Nanobody variants against the bacterial UPF0225 protein KUTG_07430

Target, KUTG_07430: MPEAGPTSTATMWPMTCPCGLGGRYEDCCGRFHQGGNAPTAELLMRSRYAAFAVGDRAYLLRTWHSTTKPRRLTLDDTEWTGLSIVDRDKGGLFDKEGVVEFDAHYTGGSLHERSRFVRENGKWVYLDAV

Starting nanobody, numbered sequentially along the chain: EVQLVESGGGLVQAGGSLRLSCAASGFTGRIPNYDWYRQAPGKQRVVVASIGGAMFKDYSNSVKGRFTISRDNAKNTVYLQMNSLKPEDTAVYYCAAYPLESVYDDLLDYWGQGTQVTVSS

The predicted pose of the binder on its target:
């Protein structure tokens, strides 16, 4: 069980991971949320999208660059309905930086962003939007 | 030059709603983080909501569940939907934008002129 008891953040997760790669959550982004590191910028982006969808604030803060990390993160009740990767620039296994362009869909609209990712202490983190 | 222009304020009865807009122009390159602040009479200006990249949003405890911040990147506009308004929400509301590398939340580069929100009891 990911959390203790019925009074914690532990919940029954959806069968399909929100990130859109088509796996069960626990075998997909759930592995990163439980302590693993995403090996590429695109996987980091997908895992952060999944974290917003399932309410995992700790993962979002852990994967934020130290100079752009918000002091406090509150997740609202936005209903995220899908993620489309539009473009990528670098961000591979051996790169030190990368850009992922995406559309994040929600009930009532969508959000478009080009996100920069870099390595901090050897791990991919979100830097900012461009 | 960078400009932030707020609109949408006004007088509303308790329990009502208002939608504030902040139209931004003049930014190049990076998309900044935006804050909505408010300043009640005789009080310090305090942040009530923030929005940034990577779907980042944050709210003060006093507005959580009642206010929703959003943005339209194509229009360079940030919105604050304020529902279930209370008399204590009465304040001048300011939109602010700052560079992402800023470590001082209260030392923002750009501010709008503010828009008055008055909630009658």
């Amino acid at each position: 069980m990911p959390e203790a008891g019925p009074t914690s953040t532990a919940t029954m997760w959806p069968m399909t991971c929100p990130c859109g790669l088509g796996g069960r959550y626990e075998d997909c982004c759930g592995r990163f949320h439980q302590g693993g590191n995403a090996p590429t910028a695109e996987l980091l982006m997908r895992s952060r999208y999944a974290a917003f969808a399932v309410g995992d604030r700790a993962y979002l803060l852990r994967t934020w660059h130290s100079t752009t990390k918000p002091r406090r993160l509150t997740l609202d009740d936005t209903e995220w309905t899908g993620l489309s990767i539009v473009d990528r620039d670098k961000g591979g296994l051996f790169d030190k930086e990368g850009v992922v362009e995406f559309d994040a869909h929600y009930t009532g609209g969508s959000l478009h962003e080009r996100s920069r990712f870099v390595r901090e202490n050897g791990k991919w983190v979100y830097l900012d939007a461009v | 030059e960078v400009q932030l222009v707020e609109s949408g304020g006004g007088l509303v009865q308790a329990g009502g709603s208002l939608r504030l807009s902040c139209a931004a122009s003049g930014f190049t390159g990076r998309i900044p983080n935006y804050d909505w602040y408010r300043q009640a009479p005789g009080k310090q200006r305090v942040v009530v909501a923030s929005i940034g990249g990577a779907m980042f949003k944050d709210y003060s405890n006093s507005v959580k569940g009642r206010f929703t911040i959003s943005r339209d990147n194509a229009k360079n506009t940030v919105y604050l939907q304020m529902n279930s308004l209370k008399p204590e929400d009465t304040a001048v509301y300011y939109c602010a934008a700052y560079p992402l590398e800023s470590v001082y939340d209260d030392l923002l580069d750009y501010w709008g002129q503010g828009t008055q929100v008055t909630v009658s009891s």

Every effect on binding reported here is computed from predicted structures, and neither the structures nor the outcomes have been measured.

1. The swap p.Met55Trp, in CDR2, ranks far lower than the starting design. Met55 nestles among target Tyr49, Phe52, Trp80 and Leu111, whereas the mutant cannot be placed reliably on the target. This hydrophobic pocket probably accommodates a flexible chain better than a rigid double ring. The start remains the incumbent.

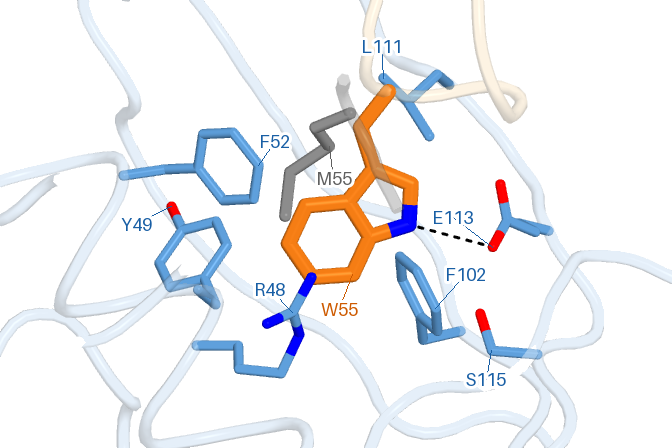
The swap p.Met55Trp, with the old side chain gray, the new one orange and target residues, including Tyr49, Phe52 and Leu111, blue. Throughout, dashed lines are the polar contacts of just the one model drawn; the text goes by what most predictions agree on, which may be fewer bonds.

2. Together, p.Arg30Tyr, p.Lys57Ser and p.Leu100Tyr, one in each CDR, underperform in silico and are dropped. In the incumbent, Arg30 and Lys57 form salt bridges with target Asp128 and Asp76 respectively, and Leu100 rests against that same Asp128. The mutant has no dependable pose. Losing both bridges may matter, but the swaps cannot be judged separately.

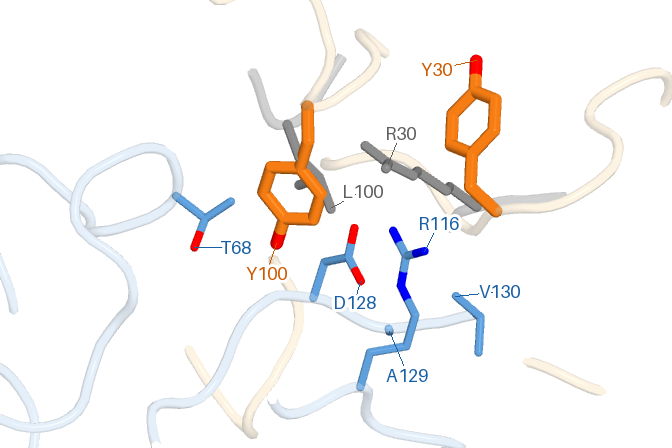
The swaps p.Arg30Tyr and p.Leu100Tyr near target Thr68, Arg116 and Asp128.

3. With p.Arg30Ser in CDR1, the design ranks higher and becomes the incumbent. Arg30 pairs with target Asp128 but lies near the positive target Arg116. Serine hydrogen-bonds to Asp128 instead, plausibly relieving repulsion. The binder also shifts: its Pro32 and Asn33 reach the target loop at Thr68 and Pro70, while its Ile31 leaves target Ala129 and its Ala54 loses a hydrogen bond to target Tyr126.

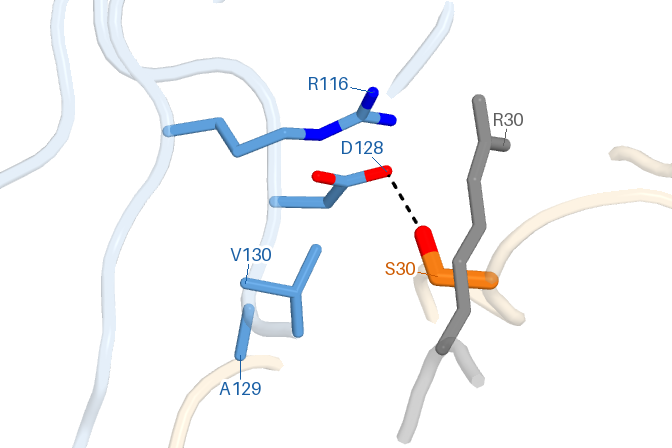
The swap p.Arg30Ser beside target Arg116 and Asp128.

4. The CDR3 swap p.Tyr104Asp leaves the ranking essentially unchanged and is not kept. Neither side chain touches the target consistently, which likely explains why adding a charge matters so little.

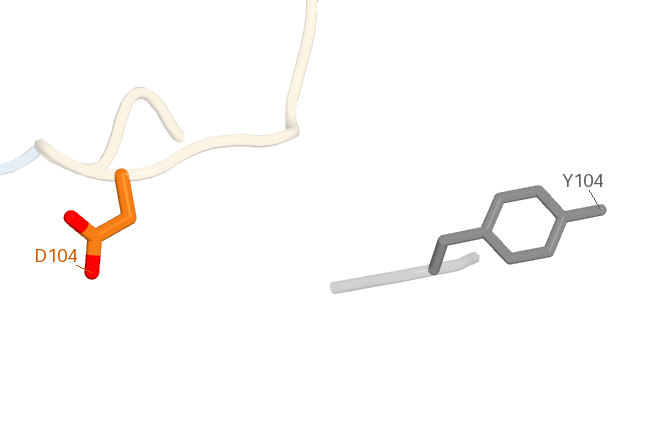
The swap p.Tyr104Asp, with the old binder overlaid on the new pose and no target residue in range.

5. A mutant combining p.Asp58Ser, p.Pro99Ser and p.Leu100Arg outperforms the incumbent in silico and replaces it. Asp58 in CDR2 and Pro99 in CDR3 lie against target Thr74 and Thr67 respectively, which the serines only graze. Binder Arg100 settles on Thr67, whereas Leu100 has no lasting contact in the shifted pose. Binder Val103 gains target Ser66, and binder Leu107 leaves Thr67. Repacking along this target loop may help, though no one swap can take the credit.

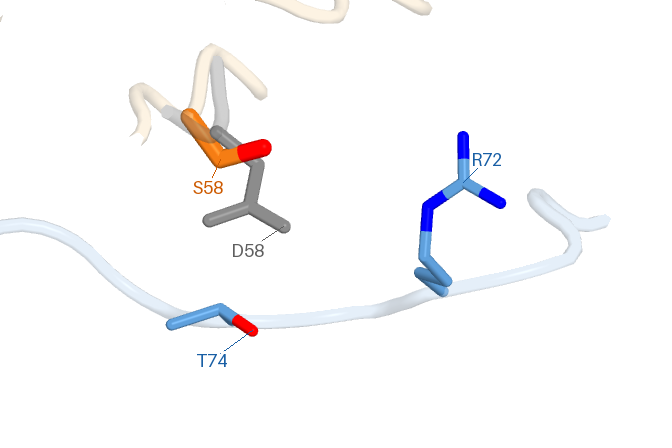
The swap p.Asp58Ser beside target Arg72 and Thr74.

6. Applied to the new incumbent, p.Tyr104Asp ranks about level and is set aside. Binder position 104 still makes no persistent contact as either residue.

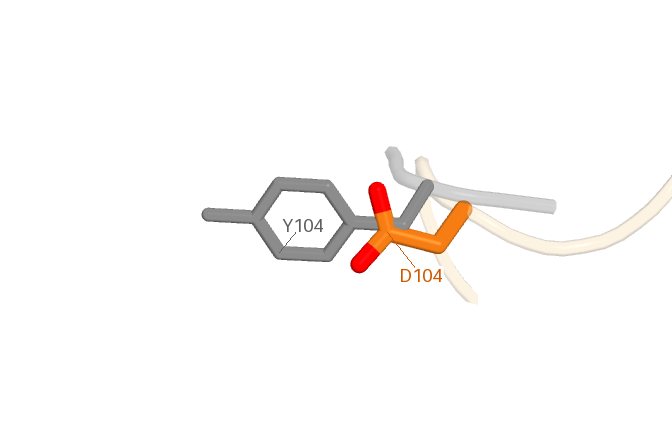
The swap p.Tyr104Asp, with no target residue near enough to draw.

7. In CDR2, p.Phe56Val underperforms severely in silico. The incumbent's ring fits among target Phe52, Trp64, Pro70 and Leu73, and with valine no convincing complex emerges. Valine is also hydrophobic, but presumably too short to span this patch. Phe56 stays.

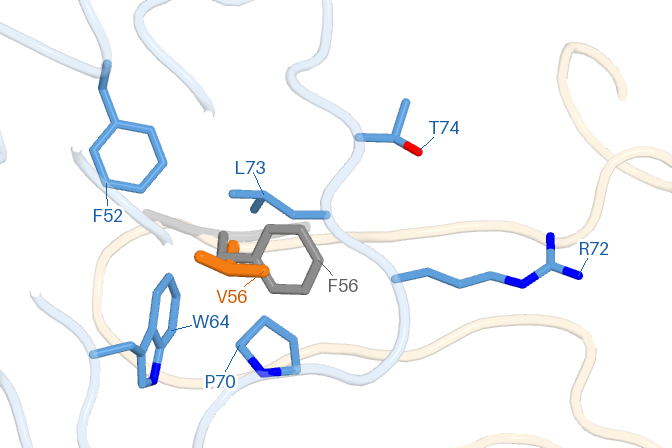
The swap p.Phe56Val among target Phe52, Trp64, Pro70 and Leu73.

8. Combining p.Ser30Arg, p.Asn33Arg and p.Phe56Val gives a mutant that ranks far lower and is discarded. In the incumbent, Ser30 hydrogen-bonds to target Asp128, and Asn33 bonds to the backbone of target Thr68 while touching Pro70. The mutant's placement is too uncertain to assign contacts. Valine alone causes a large drop, so little can be inferred about the arginines.

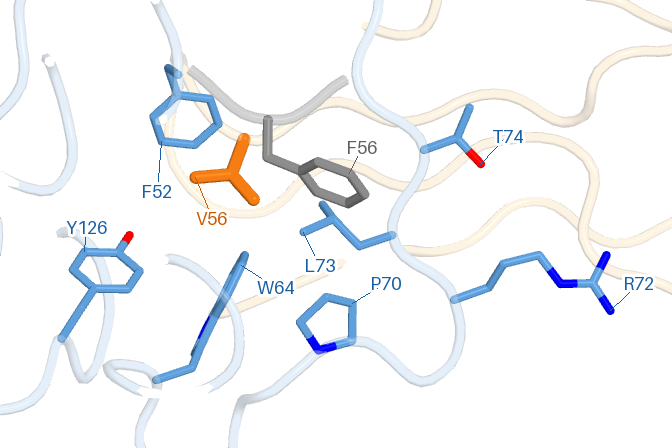
The swap p.Phe56Val with target Phe52, Trp64, Leu73 and Tyr126.

9. The set p.Asp35Ile, p.Tyr98Trp and p.Arg100Ser greatly underperforms in silico and is not retained. All three original residues hold one target loop: binder Asp35 forms a salt bridge with its Arg72, binder Tyr98 lies on its Pro70 and Arg71 and bonds to the latter's backbone, and binder Arg100 meets its Thr67. No reliable pose remains, perhaps because several holds are disturbed at once.

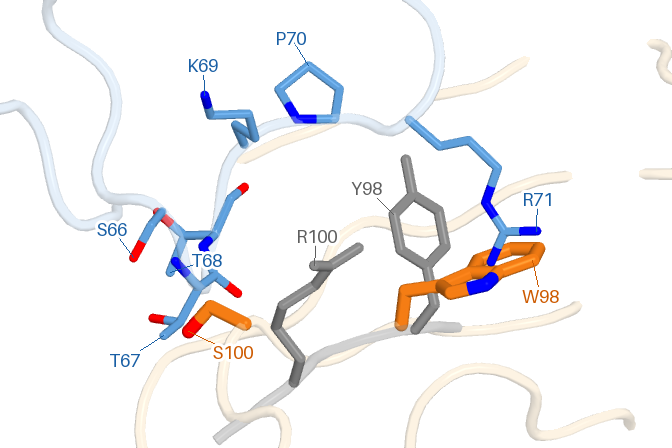
The swaps p.Tyr98Trp and p.Arg100Ser, overlaid on the earlier pose, along target Ser66 to Arg71.

10. For p.Gly52Ala in CDR2, the result is a near tie, and the incumbent stands. Glycine makes no steady contact, while alanine's methyl group reaches target Trp64 and Pro70. It appears to fit this nonpolar surface, but brings no clear predicted gain.

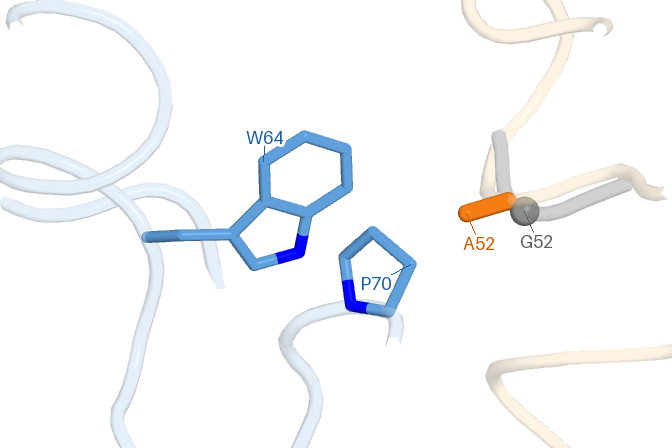
The swap p.Gly52Ala beside target Trp64 and Pro70.

11. With p.Phe56Asn, p.Tyr98Asn and p.Asp109Thr, the design ranks far lower and is dropped. Binder Asn56 keeps target Phe52 and Trp64 and hydrogen-bonds to target Tyr126, but loses Pro70 and Leu73. In CDR3, Asn98 lacks the tyrosine's contacts, and Thr109 gives up a salt bridge to target Arg71. The pose moves and binder Asn33 detaches. New hydrogen bonds, including one from binder Arg100 to target Thr67, seem poor compensation.

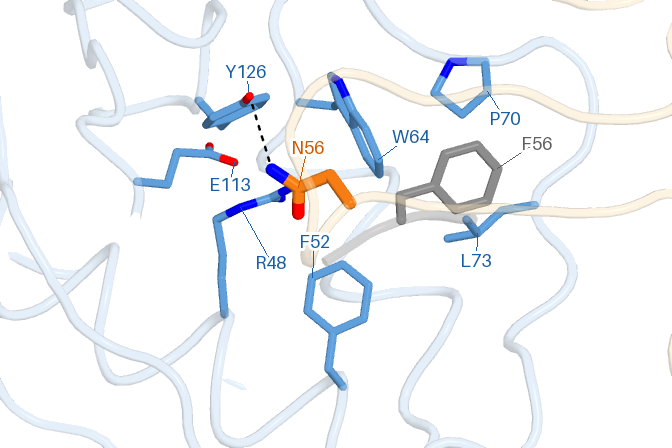
The swap p.Phe56Asn among target Phe52, Trp64 and Tyr126.

12. On its own, p.Tyr98Thr underperforms in silico by a wide margin, so Tyr98 stays. Threonine keeps neither the packing on target Pro70 and Arg71 nor the hydrogen bond to the Arg71 backbone. The binder repositions, with CDR1 losing contacts at target Thr68 and Asp128 and gaining Ala129 and Val130. The tyrosine's reach probably helps set the binder's orientation.

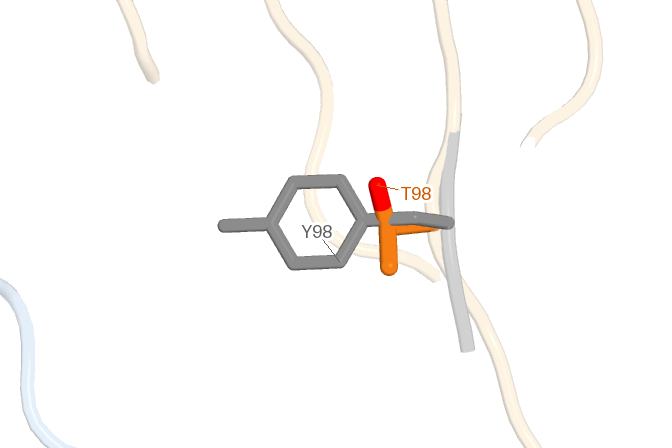
The swap p.Tyr98Thr, with the old binder overlaid on the new pose and no target residue in range.

13. The mutant carrying p.Asn33Arg, p.Ser58Asp and p.Arg100Lys ranks lower and is not kept. Binder Asp58 gains a salt bridge to target Arg72, and binder Lys100 trades packing on target Thr67 for a hydrogen bond to it and contact with Thr68. However, binder Arg33 loses the asparagine's hold on target Thr68 and Pro70, and binder Tyr98 loses Pro70 and its bond to target Arg71. These losses may outweigh the new charge pair.

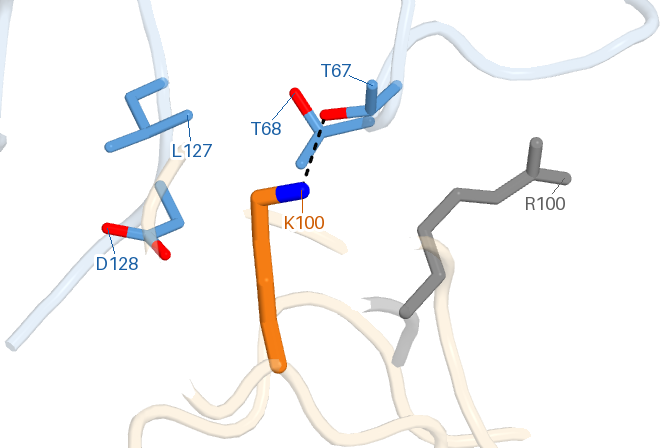
The swap p.Arg100Lys near target Thr67 and Thr68, with the old binder overlaid on the new pose.

14. Introducing p.Asn33Pro, p.Gly52Ala and p.Ser99Gly yields a design that ranks far higher and takes over as incumbent. Binder Pro33 lies against target Thr68 and Pro70, without the asparagine's hydrogen bond. Binder Ala52 adds contact with target Trp64 and Pro70, and Gly99 sheds a marginal touch on target Thr67. In CDR1, Gly29 and Ile31 gain backbone hydrogen bonds to target Arg116 and Asp128 respectively, while Ser30 moves from Asp128 to target Leu127. Binder Tyr98 leaves Pro70. Proline may stiffen CDR1 in a useful shape, but its effect is not isolated, and Ala52 alone is neutral.

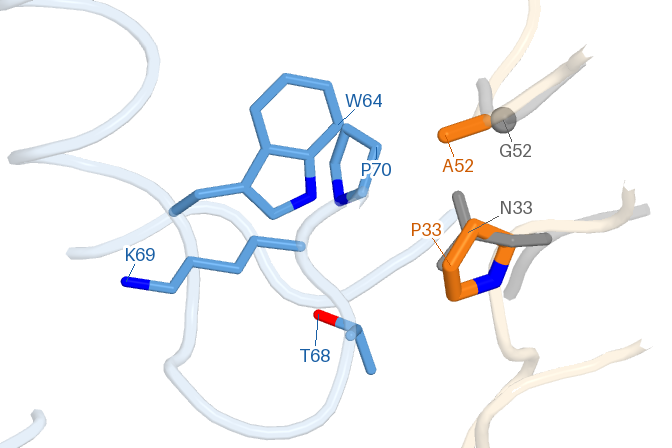
The swaps p.Asn33Pro and p.Gly52Ala near target Trp64, Thr68 and Pro70.

15. The swap p.Phe56Ile ranks far lower, leaving the incumbent in place. Isoleucine retains target Phe52, Trp64 and Leu73 but misses Pro70, and a salt bridge gained between binder Asp35 and target Arg72 does not rescue it. As with valine, a branched aliphatic chain seems unable to replace the flat ring.

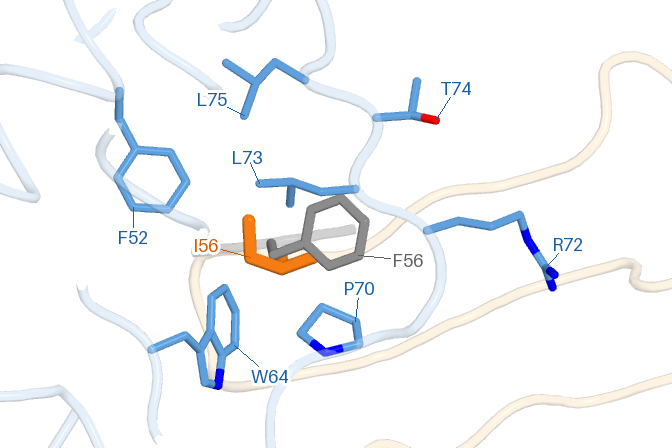
The swap p.Phe56Ile among target Phe52, Trp64, Pro70 and Leu73.

16. Jointly, p.Ile31His, p.Met55Tyr and p.Phe56Trp underperform heavily in silico and are discarded. Binder His31 preserves the contacts with target Asp128. Binder Tyr55 loses target Tyr49 and Trp80, while binder Trp56 loses target Phe52 and Trp64 and bonds to the backbone of target Thr74. The neighboring binder Ala54 loses contacts with target Leu111 and Glu113. The larger rings probably seat poorly, although their separate effects are unknown.

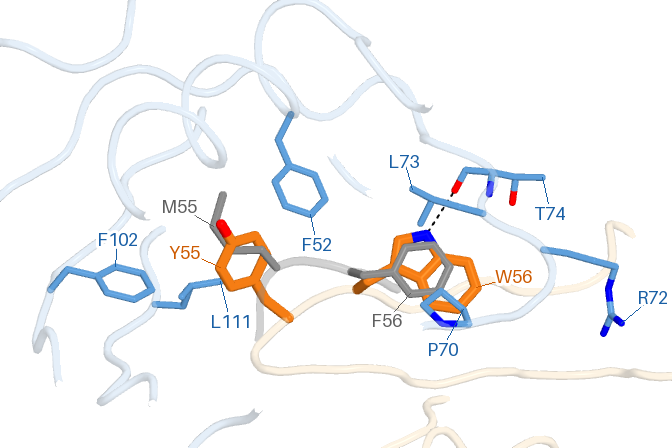
The swaps p.Met55Tyr and p.Phe56Trp among target Phe52, Pro70, Leu73 and Phe102.

The best design overall is mutant 14, which ranks far higher than the start and carries p.Arg30Ser, p.Asn33Pro, p.Gly52Ala, p.Asp58Ser, p.Pro99Gly and p.Leu100Arg. Its interface is predicted with confidence.

Final sequence: EVQLVESGGGLVQAGGSLRLSCAASGFTGSIPPYDWYRQAPGKQRVVVASIAGAMFKSYSNSVKGRFTISRDNAKNTVYLQMNSLKPEDTAVYYCAAYGRESVYDDLLDYWGQGTQVTVSS

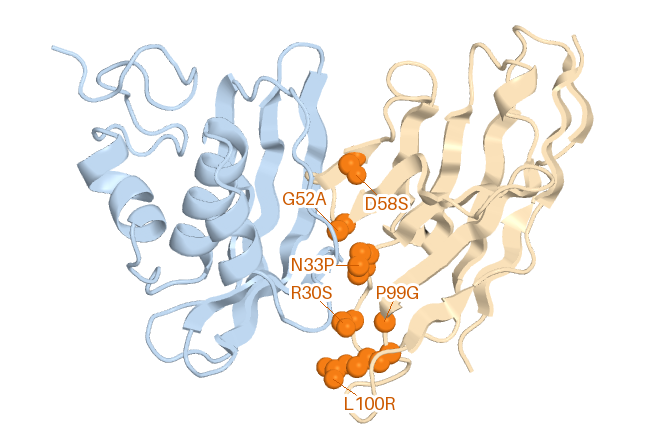
The whole final complex, with the target pale blue, the binder pale orange and side chains that differ from the start as orange spheres.

The predictions favor a binder built around two hydrophobic CDR2 residues: a flexible Met55 in the pocket of target Tyr49, Phe52, Trp80, Phe102 and Leu111, and an aromatic Phe56 against target Phe52, Trp64, Pro70 and Leu73. In CDR3 they favor the long ring of Tyr98 on target Arg71. An acidic binder residue 109 pairing with that arginine, and binder Arg100 on target Thr67, are supported only by combined swaps.

Around this core, compact residues fare well in the models: Ser30 in place of a positive charge near target Arg116, and Pro33 and Ala52 against target Pro70, introduced together with Gly99. The changes to avoid are a bulky ring at binder position 55, an aliphatic replacement for Phe56 and a short side chain at 98. Extra salt bridges or hydrogen bonds do not restore predicted binding in the mutants that disturb these anchors.